# Antibody Fv variants against an ANTAR domain-containing protein

The target was an ANTAR domain-containing protein from Pseudonocardiaceae, possibly a single domain of it.

Target sequence: MTAHEDIRDPSVERDQLRRAMETLPVIEQAKGMLMVLRGWSAEQAFAALKSISQHTNVKLHDVATVIVASGSHVEPPLPDPEAVRAVLDETRRSVLGSSFGE

Starting Fv, numbered sequentially along each chain: VH: EVQLVESGGVLVKPGGSLKLSCAASGFTVSDYYMSWVRQTPEKRLEWVATISKYRGTTYYTDDVKGRFTVSRDNARNNLFLQMSHLRSEDTGIYYCSREEVFSALLFWGRGTTLTVSS VL: DIQMTQSPTSLSVSVGETVTITCRISENAYEEVAWYQQKEGKSPQLLVYAADELADGVPSRFSGSGSGTQYSLKINSLQSEDFGNYYCQHSSDNKWTFGGGTKVEIK

Predicted starting complex, target first:
Amino acid sequence: MTAHEDIRDPSVERDQLRRAMETLPVIEQAKGMLMVLRGWSAEQAFAALKSISQHTNVKLHDVATVIVASGSHVEPPLPDPEAVRAVLDETRRSVLGSSFGE
Amino acid sequence: EVQLVESGGVLVKPGGSLKLSCAASGFTVSDYYMSWVRQTPEKRLEWVATISKYRGTTYYTDDVKGRFTVSRDNARNNLFLQMSHLRSEDTGIYYCSREEVFSALLFWGRGTTLTVSS
Amino acid sequence: DIQMTQSPTSLSVSVGETVTITCRISENAYEEVAWYQQKEGKSPQLLVYAADELADGVPSRFSGSGSGTQYSLKINSLQSEDFGNYYCQHSSDNKWTFGGGTKVEIK
Repeated sequence: MTAHEDIRDPSVERDQLRRAMETLPVIEQAKGMLMVLRGWSAEQAFAALKSISQHTNVKLHDVATVIVASGSHVEPPLPDPEAVRAVLDETRRSVLGSSFGE
Repeated sequence: EVQLVESGGVLVKPGGSLKLSCAASGFTVSDYYMSWVRQTPEKRLEWVATISKYRGTTYYTDDVKGRFTVSRDNARNNLFLQMSHLRSEDTGIYYCSREEVFSALLFWGRGTTLTVSS
Repeated sequence: DIQMTQSPTSLSVSVGETVTITCRISENAYEEVAWYQQKEGKSPQLLVYAADELADGVPSRFSGSGSGTQYSLKINSLQSEDFGNYYCQHSSDNKWTFGGGTKVEIK
């Protein structure tokens, strides 16, 4: 029992939670950002991600990567700048455009 | 009309090398993710390699890394799979395919058969 | 790595029966699941993409469904031309994975 005290130790639980959060799929991170930005439900945010992926023909994971990087003001870790540009343009149109003059 | 025609499959001894070709028409190969998928004698489908649209980043299934290279010739609109250190488990029908949205493989060629046997 | 378990491995069914094939994926597939039919001697043909979208020209007796880690292909009122092999496919993080296949035989 004492050899497994670390499982119930507050510092061990904090480290386990941090590792779990660091391994969250980038799609979940992008959904969260869209939910905050637009006040959308998780389902609406996911539908928006799918729509961007479909319109740009860019992998859903890569769409999410671009959105998360943009929201964090960092360069997306993707090798294809054309895909990055397409996603950013479509995100402006479909996510931000409604706040600009829908 | 979209067409994909694979060629180059033959009988090869273990350890050998071979280059497969895929001639594409009706579209520009560099505008799409293009994939090689093989079908084993047991009828299993196995993804082999993909080359991305635009800059052509390459991806491989783990058991072919270091042995296979996917490439394309944009001027001739061809896709290639260069294979080396071939093993008996590489035996199968090799298809090239064009990806559509959500990683779906809508267009498949007719396949070319590779047999790796002594 | 992603594990995909497709079931059943085979079915023997009569014309007019309803068939359901399932694909379980070891992580959330985010509805990026496709289904393929392969008839003897032919290349695979896309039936369903994005979990539930029917590809052009596919009869409406085919349908896909699912979310998260479990997805299904349903064939309502199976026809004699529907026998063959069926495969699910998922792509994530630049890796593509196929299910093991389901052989559908007409009884």

All structures and binding effects described here came from computation rather than measurement.

## Trial 1

The predicted affinity conferred by heavy-chain Arg55Tyr and light-chain Tyr30Arg fell far below that of the reference, the best design so far and initially the starting Fv. Tyr30, in CDR-L1, had packed against target Ile27, Glu28 and Phe46 and hydrogen-bonded to Glu28; Arg55, in CDR-H2, had rested on target Pro79. The variant could not be placed reliably on the target. Arginine may have suited the largely nonpolar patch poorly, but the replacements were not separated. Neither was kept.

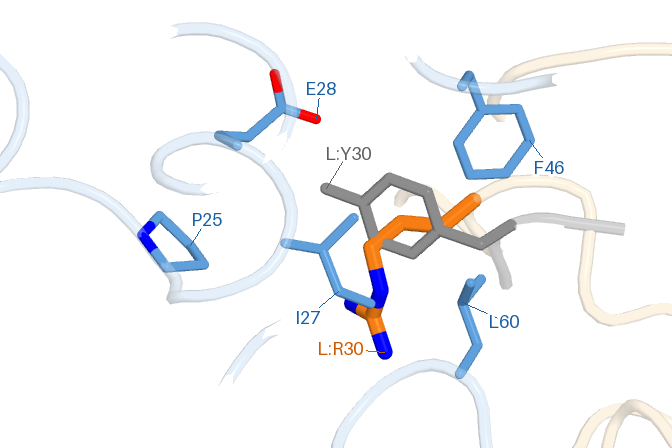
Light-chain Tyr30Arg near target Ile27, Glu28 and Phe46, with the old side chain gray, the new one orange and target residues blue. Throughout, dashed lines are the polar contacts of just the one model drawn; the text goes by what most predictions agree on, which may be fewer bonds.

## Trial 2

Heavy-chain Phe102Glu with light-chain Glu53Asp and Asn94Tyr probably impaired binding. In CDR-H3, Phe102 had lain against target Lys50 and Ser53, whereas glutamate hydrogen-bonded to target Gln54 instead. Light-chain position 53 made no steady contact with either side chain. In CDR-L3, Tyr94 added packing against target Lys59 and Asp62 and a hydrogen bond to Asp62, and light-chain Trp96 also met Lys59. Losing the phenylalanine's packing may have outweighed these gains. The reference was unchanged.

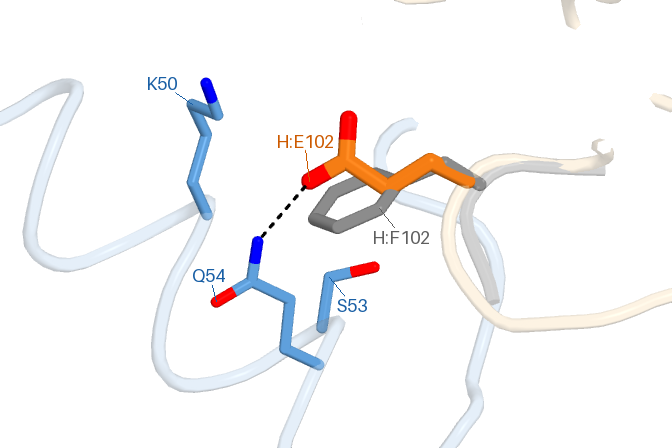
Heavy-chain Phe102Glu near target Lys50, Ser53 and Gln54.

## Trial 3

After light-chain Tyr30Arg and Asp93Gly, the binder was predicted to show a large loss in affinity relative to the reference. No dependable model of the complex emerged. Asp93, in CDR-L3, had only grazed target His61, so removal of the Tyr30 ring was the likelier cause, although glycine could also have loosened its loop. Both replacements were discarded.

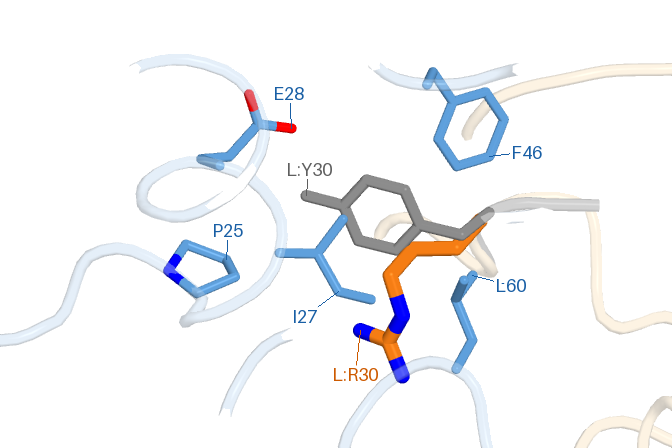
Light-chain Tyr30Arg, superposed on the reference pose, near target Ile27, Glu28 and Phe46.

## Trial 4

Relative to the reference, heavy-chain Tyr33Met and Tyr54Trp with light-chain Tyr30Arg made the modelled interaction much weaker. Tyr33, in CDR-H1, had packed against target Lys59, while Tyr54, in CDR-H2, had brushed target Asp80 and Glu82. The variant's position was uncertain, leaving its contacts unknown. Every variant carrying Arg30 had now behaved this way, despite the possibility of pairing with target Glu28. The reference stood.

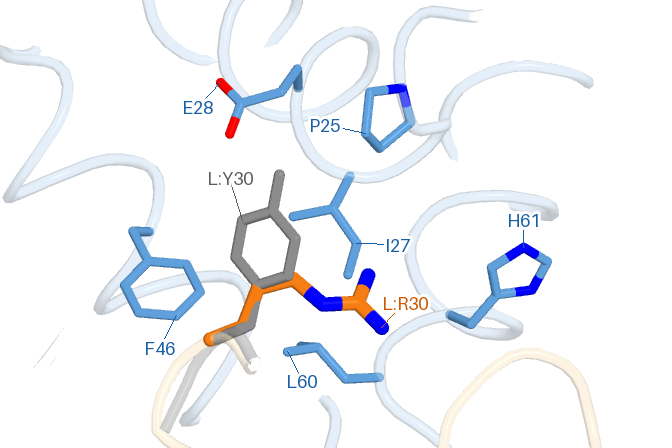
Light-chain Tyr30Arg, overlaid on the reference pose, beside target Ile27, Glu28, Phe46 and Leu60.

## Trial 5

Once heavy-chain Tyr33Trp and light-chain Tyr30Ile and Glu31Trp were made, the binder was expected to grip the target far more loosely than the reference did. Glu31, in CDR-L1, had packed against target Phe46 and formed a salt bridge with target Lys50, a charge pairing that tryptophan cannot supply. Both replaced tyrosines had also been in contact with the target. Without a credible bound structure, the loss could not be apportioned, and nothing was carried forward.

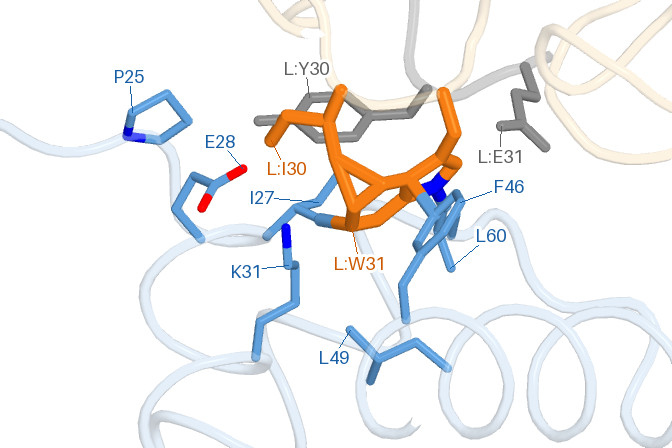
Light-chain Tyr30Ile and Glu31Trp near target Ile27, Glu28, Lys31 and Phe46.

## Trial 6

The computed affinity conferred by light-chain Asn28Arg, Tyr30Ile and Glu32Ile trailed that of the reference by a wide margin. In CDR-L1, Asn28 had lightly touched target Glu28, and Glu32 had packed against target Leu60. Arginine near an acid and isoleucine near a leucine were chemically plausible, yet no reliable complex resulted. Short, branched isoleucine may have failed to cover the surface spanned by Tyr30. The reference was retained.

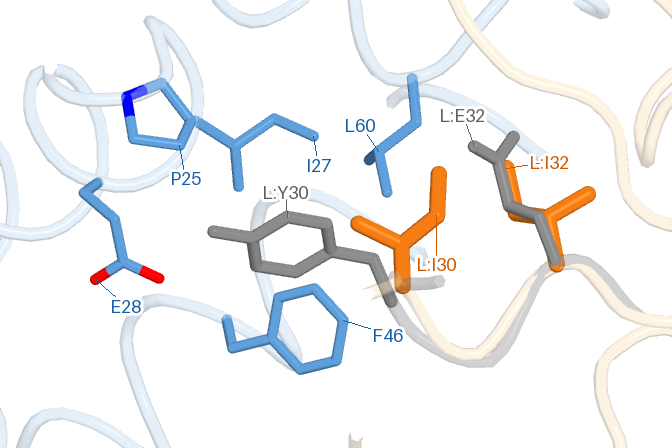
Light-chain Tyr30Ile and Glu32Ile, superposed on the reference pose, near target Ile27, Glu28, Phe46 and Leu60.

## Trial 7

Heavy-chain Tyr33Val and Phe102Tyr with light-chain Tyr30Phe probably impaired binding severely. Valine removed the ring that had lain against target Lys59, Tyr102 added a hydroxyl near target Lys50 and Ser53, and Phe30 lacked the hydroxyl for bonding to target Glu28. Tyr33Val was the least conservative replacement, but the variant had no trustworthy pose from which to identify a cause. It was set aside.

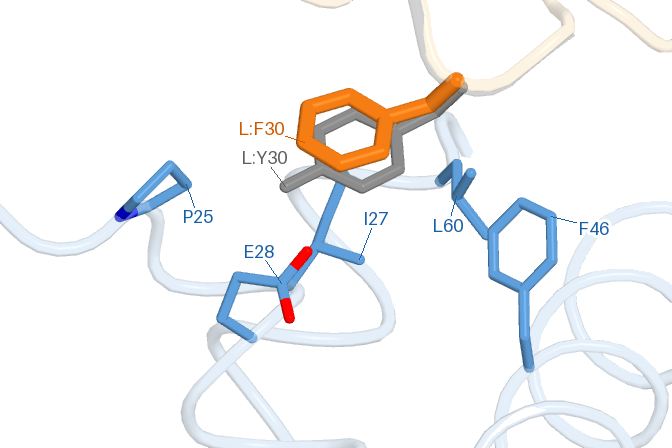
Light-chain Tyr30Phe, overlaid on the reference pose, near target Ile27, Glu28 and Phe46.

## Trial 8

After heavy-chain Tyr33Arg and Arg55Gly, the binder showed a predicted loss in affinity relative to the reference. Arg33 still packed against target Lys59 and hydrogen-bonded to the backbone of target Asn57, while heavy-chain Lys53 lost its own bond to that backbone. Gly55 gave up the packing on target Pro79 and only skimmed Asp80.

Heavy-chain Ser52 gained a hydrogen bond to target Asp80, and heavy-chain Tyr54 bonded to the backbone of target Thr56 and packed against Ala86. These gains apparently did not offset the lost contacts or the placement of a positive charge beside Lys59. Neither replacement was adopted.

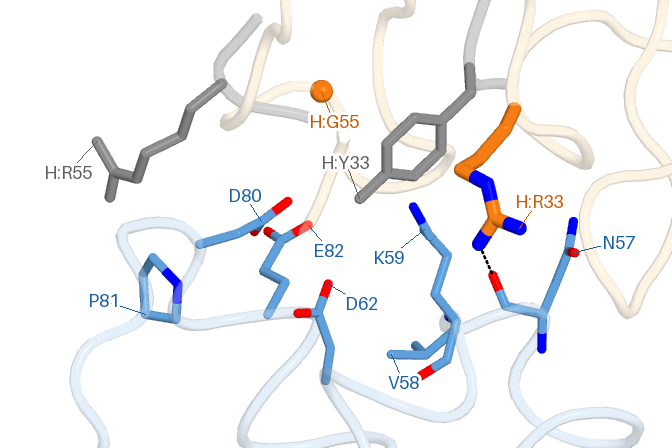
Heavy-chain Tyr33Arg and Arg55Gly near target Asn57, Lys59 and Asp80.

## Trial 9

Relative to the reference, heavy-chain Lys53Val and Ser103Asn made the predicted interaction far weaker. Lys53, in CDR-H2, had hydrogen-bonded to the backbone of target Asn57; valine has no side-chain donor and made only marginal contact with target Asp80. In CDR-H3, Asn103 kept the serine's hydrogen bond to target Lys59 and added packing, while light-chain Asp93 gained a bond to target His61. The lost backbone bond was a plausible cause, as was extra bulk beside Lys59. The reference remained.

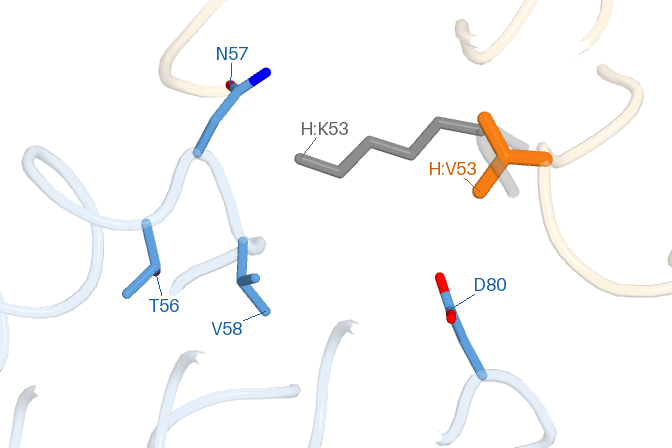
Heavy-chain Lys53Val near target Thr56, Asn57 and Asp80.

## Trial 10

With heavy-chain Tyr33Phe and Ser103Val and light-chain Tyr30His in place, the binder was expected to hold the target much less tightly than the reference did. No convincing binding arrangement was found. The heavy-chain replacements each removed a hydroxyl near target Lys59, including the one through which Ser103 had bonded to it. Histidine offered target Ile27 and Phe46 a smaller, more polar ring. Any of these could have contributed, and none was kept.

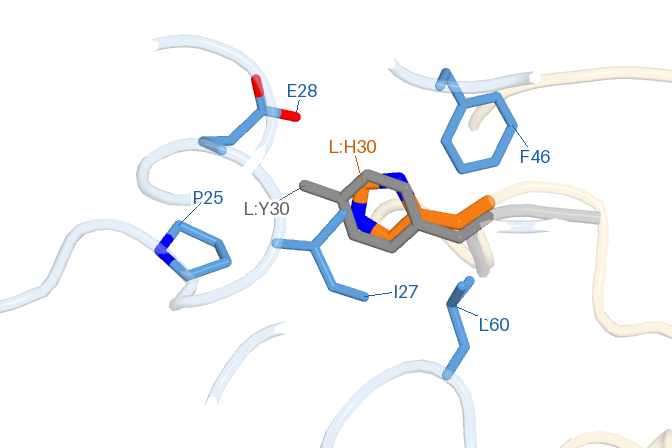
Light-chain Tyr30His, superposed on the reference pose, near target Ile27, Glu28 and Phe46.

## Trial 11

The modelled affinity conferred by heavy-chain Tyr33Phe and Phe102Tyr with light-chain Tyr30Glu was far below that of the reference. The heavy-chain replacements preserved the rings that had met target Lys59 and Lys50. Glu30, however, put an acid where tyrosine had contacted target Glu28 and nonpolar neighbours. Repulsion and lost packing were reasonable explanations, though no reliable pose was available to check them. The variant was dropped.

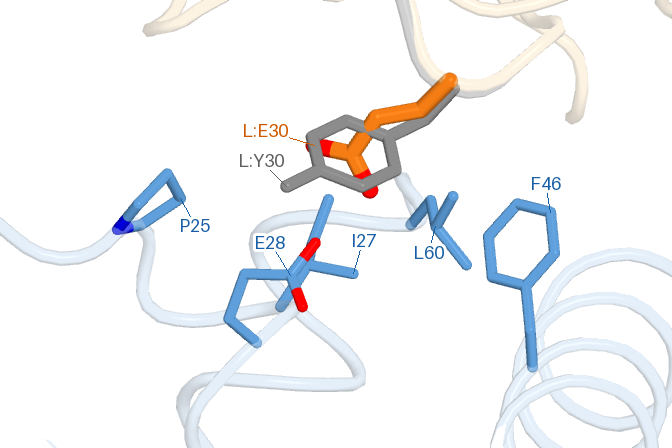
Light-chain Tyr30Glu, overlaid on the reference pose, near target Ile27, Glu28 and Phe46.

## Trial 12

Heavy-chain Val101Ile and Phe102Met with light-chain Asp93Ser probably weakened binding. In CDR-H3, Val101 had packed against target Gln54 and Asn57, but isoleucine retained only Gln54. Met102 made glancing contacts with target Lys50, Ser53, Gln54 and Leu60 in place of the phenylalanine's firmer packing. Ser93 sat more closely against target His61. Together with trial 2, this suggested that a flexible side chain substituted poorly for the ring at position 102. The reference was unchanged.

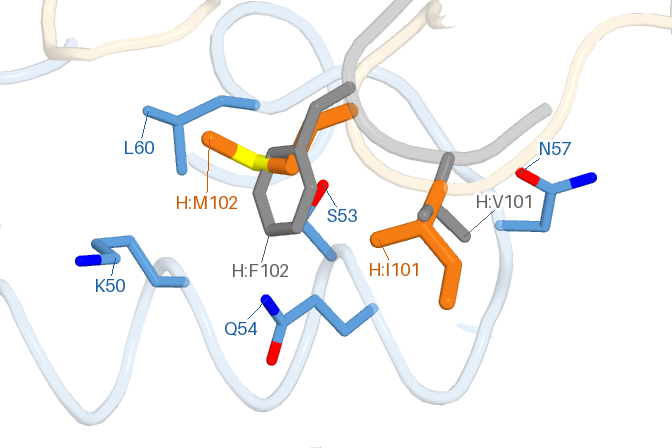
Heavy-chain Phe102Met and Val101Ile near target Lys50, Ser53, Gln54 and Asn57.

## Trial 13

After heavy-chain Tyr54Phe and light-chain Tyr30Val, the binder was predicted to lose much of its affinity relative to the reference. Its placement on the target was unresolved. Tyr54 had been only loosely associated with target Asp80 and Glu82, whereas Tyr30 had been well engaged. Valine was probably too short to span target Ile27, Glu28 and Phe46, although its effect was not isolated. Both replacements were rejected.

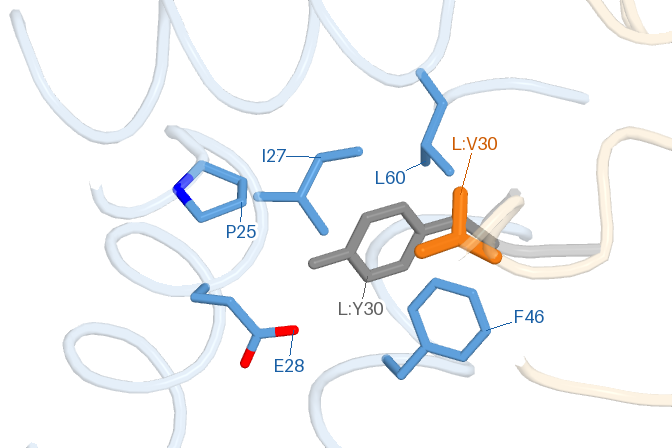
Light-chain Tyr30Val, superposed on the reference pose, near target Ile27, Glu28 and Phe46.

## Trial 14

Relative to the reference, heavy-chain Ser103Gly and light-chain Asn94Tyr made the predicted interaction stronger. Asn94 had made no steady contact, but tyrosine packed against target Lys59 and Asp62 and hydrogen-bonded to Asp62. Light-chain Trp96 also gained packing against Lys59. Gly103 gave up the serine's hydrogen bond and scarcely reached that lysine.

The same CDR-L3 contacts had appeared in trial 2, but here heavy-chain Phe102 was intact. They probably contributed to the gain, and glycine may have made room around Lys59. This variant, with both replacements, became the reference.

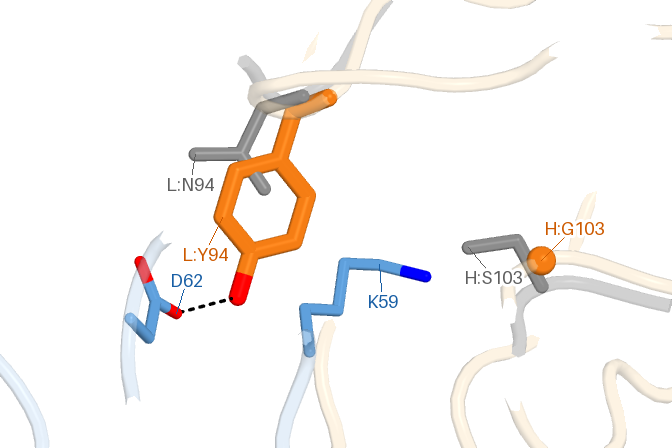
Light-chain Asn94Tyr and heavy-chain Ser103Gly near target Lys59 and Asp62.

## Trial 15

Once heavy-chain Lys53Tyr and light-chain Asn28Leu and Tyr94Lys were made, the binder was expected to grip the target far more loosely than the new reference did. In that reference, Lys53 had hydrogen-bonded to the backbones of target Thr56 and Asn57, while Asn28 had merely brushed target Glu28. Lys94 exchanged the newly acquired ring for a positive charge near target Lys59. The complex could not be modelled with confidence, but changes at positions 53 and 94 were the likelier causes. None was retained.

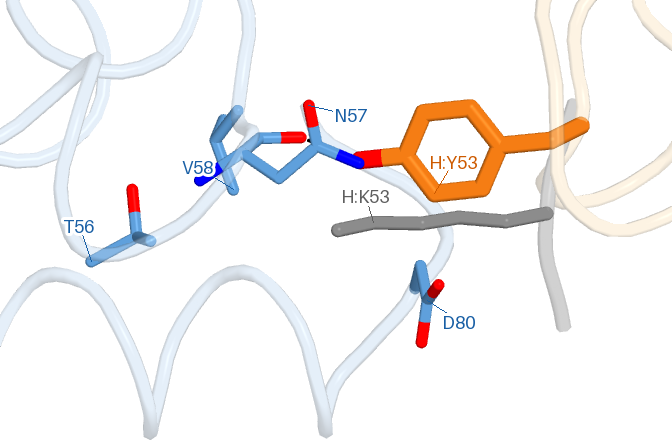
Heavy-chain Lys53Tyr near target Thr56, Asn57 and Val58.

## Trial 16

The predicted affinity conferred by heavy-chain Thr57Ser with light-chain Ser91Asp and Trp96Leu exceeded that of the reference. In CDR-L3, Ser91 had lacked any steady contact, whereas aspartate formed a salt bridge with target Lys59. Leu96 gave up the tryptophan's packing on that lysine, and Ser57, in CDR-H2, largely withdrew from target Pro79.

Heavy-chain Tyr33 gained packing against target Val58 and a hydrogen bond to the Lys59 backbone. These contacts and the salt bridge plausibly outweighed both the lost packing and a new close approach of like charges, light-chain Asp93 and target Asp62. All three replacements were carried into a new reference, their individual effects unresolved.

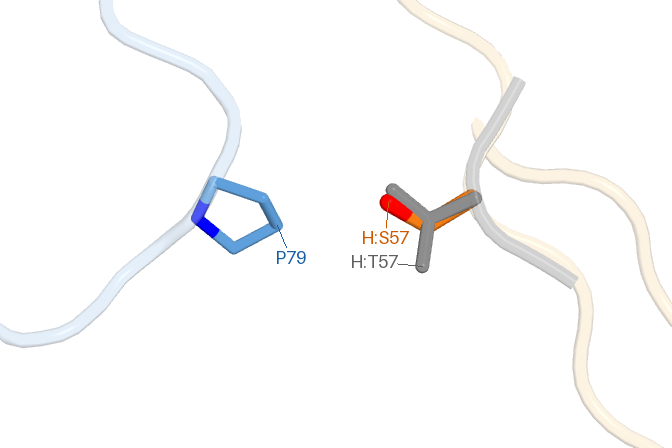
Heavy-chain Thr57Ser beside target Pro79.

## Trial 17

Heavy-chain Val101Asn and light-chain Tyr30Phe together probably made little difference to binding. Asn101 still packed against target Gln54, bonded to its backbone, and exchanged packing on target Asn57 for a hydrogen bond. Phe30 lost the bond to target Glu28 but stayed against Ile27, Glu28 and Phe46 and also reached Pro25. In this background the ring appeared to matter more than its hydroxyl, although the new Asn101 bonds could have masked a cost. The reference was kept.

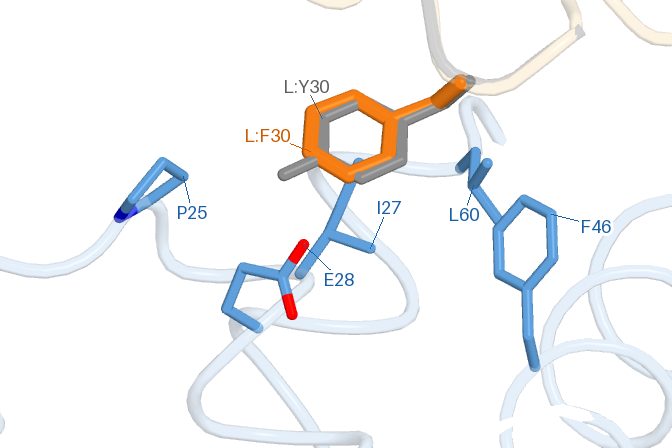
Light-chain Tyr30Phe near target Pro25, Ile27, Glu28 and Phe46.

## Trial 18

After heavy-chain Tyr54Phe and Gly103Phe and light-chain Tyr49Asn, the binder showed a large computed loss in affinity relative to the reference. Tyr54 had by now packed against target Asp80 and Glu82, but phenylalanine kept only Glu82. Light-chain framework position 49 had no steady target contact before or after.

Phe103 packed against target Asn57, Val58 and Lys59, and heavy-chain Phe102 reached target Leu60. However, heavy-chain Tyr33 lost its Val58 packing and Lys59 backbone bond, and heavy-chain Val101 left Asn57. The bulky ring may have displaced more useful contacts than it supplied. The reference stood.

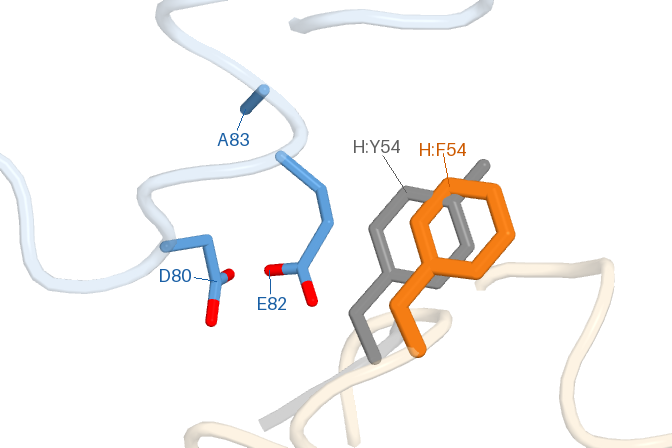
Heavy-chain Tyr54Phe near target Asp80, Glu82 and Ala83.

## Final design and predicted preferences of the target

The best design overall came from trial 16. It carried heavy-chain Thr57Ser and Ser103Gly and light-chain Ser91Asp, Asn94Tyr and Trp96Leu. Its interface was modelled confidently, and it was predicted to bind far better than the starting Fv.

Final sequence: VH: EVQLVESGGVLVKPGGSLKLSCAASGFTVSDYYMSWVRQTPEKRLEWVATISKYRGSTYYTDDVKGRFTVSRDNARNNLFLQMSHLRSEDTGIYYCSREEVFGALLFWGRGTTLTVSS VL: DIQMTQSPTSLSVSVGETVTITCRISENAYEEVAWYQQKEGKSPQLLVYAADELADGVPSRFSGSGSGTQYSLKINSLQSEDFGNYYCQHDSDYKLTFGGGTKVEIK

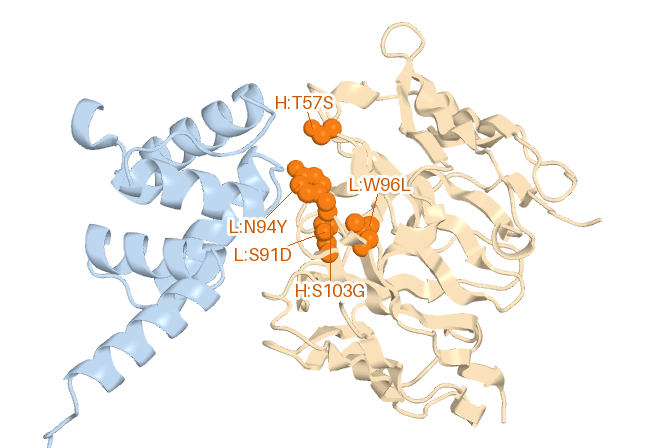
The final complex, with the target pale blue, the binder pale orange and side chains differing from the start shown as orange spheres.

The predictions favored enclosing target Lys59 with acids and aromatic rings. Heavy-chain Glu99 and light-chain Asp91 formed salt bridges to it, while heavy-chain Tyr33 and light-chain Tyr94 packed against it and bonded to its backbone and to target Asp62, respectively. Glycine was accommodated at heavy-chain position 103, whereas all variants with residues larger than serine there fared poorly. Heavy-chain Lys53 supplied a long hydrogen-bond donor for the backbone of target Thr56 and Asn57.

On the target's helices, the models favored tyrosine, or possibly phenylalanine, at light-chain position 30 against Ile27, Glu28 and Phe46, and phenylalanine at heavy-chain position 102 against Lys50 and Gln54. Light-chain Glu31 paired with target Lys50, and light-chain Glu32 packed against target Leu60. Heavy-chain position 101 accepted valine or asparagine beside target Gln54 and Asn57, while heavy-chain Tyr54 and Arg55 covered target Asp80 to Glu82.

The predictions argued against charged, aliphatic or histidine side chains at light-chain position 30, loss of heavy-chain Lys53 or Phe102, and crowding or added positive charge around target Lys59. Because every trial combined replacements, these preferences remained inferences rather than isolated effects.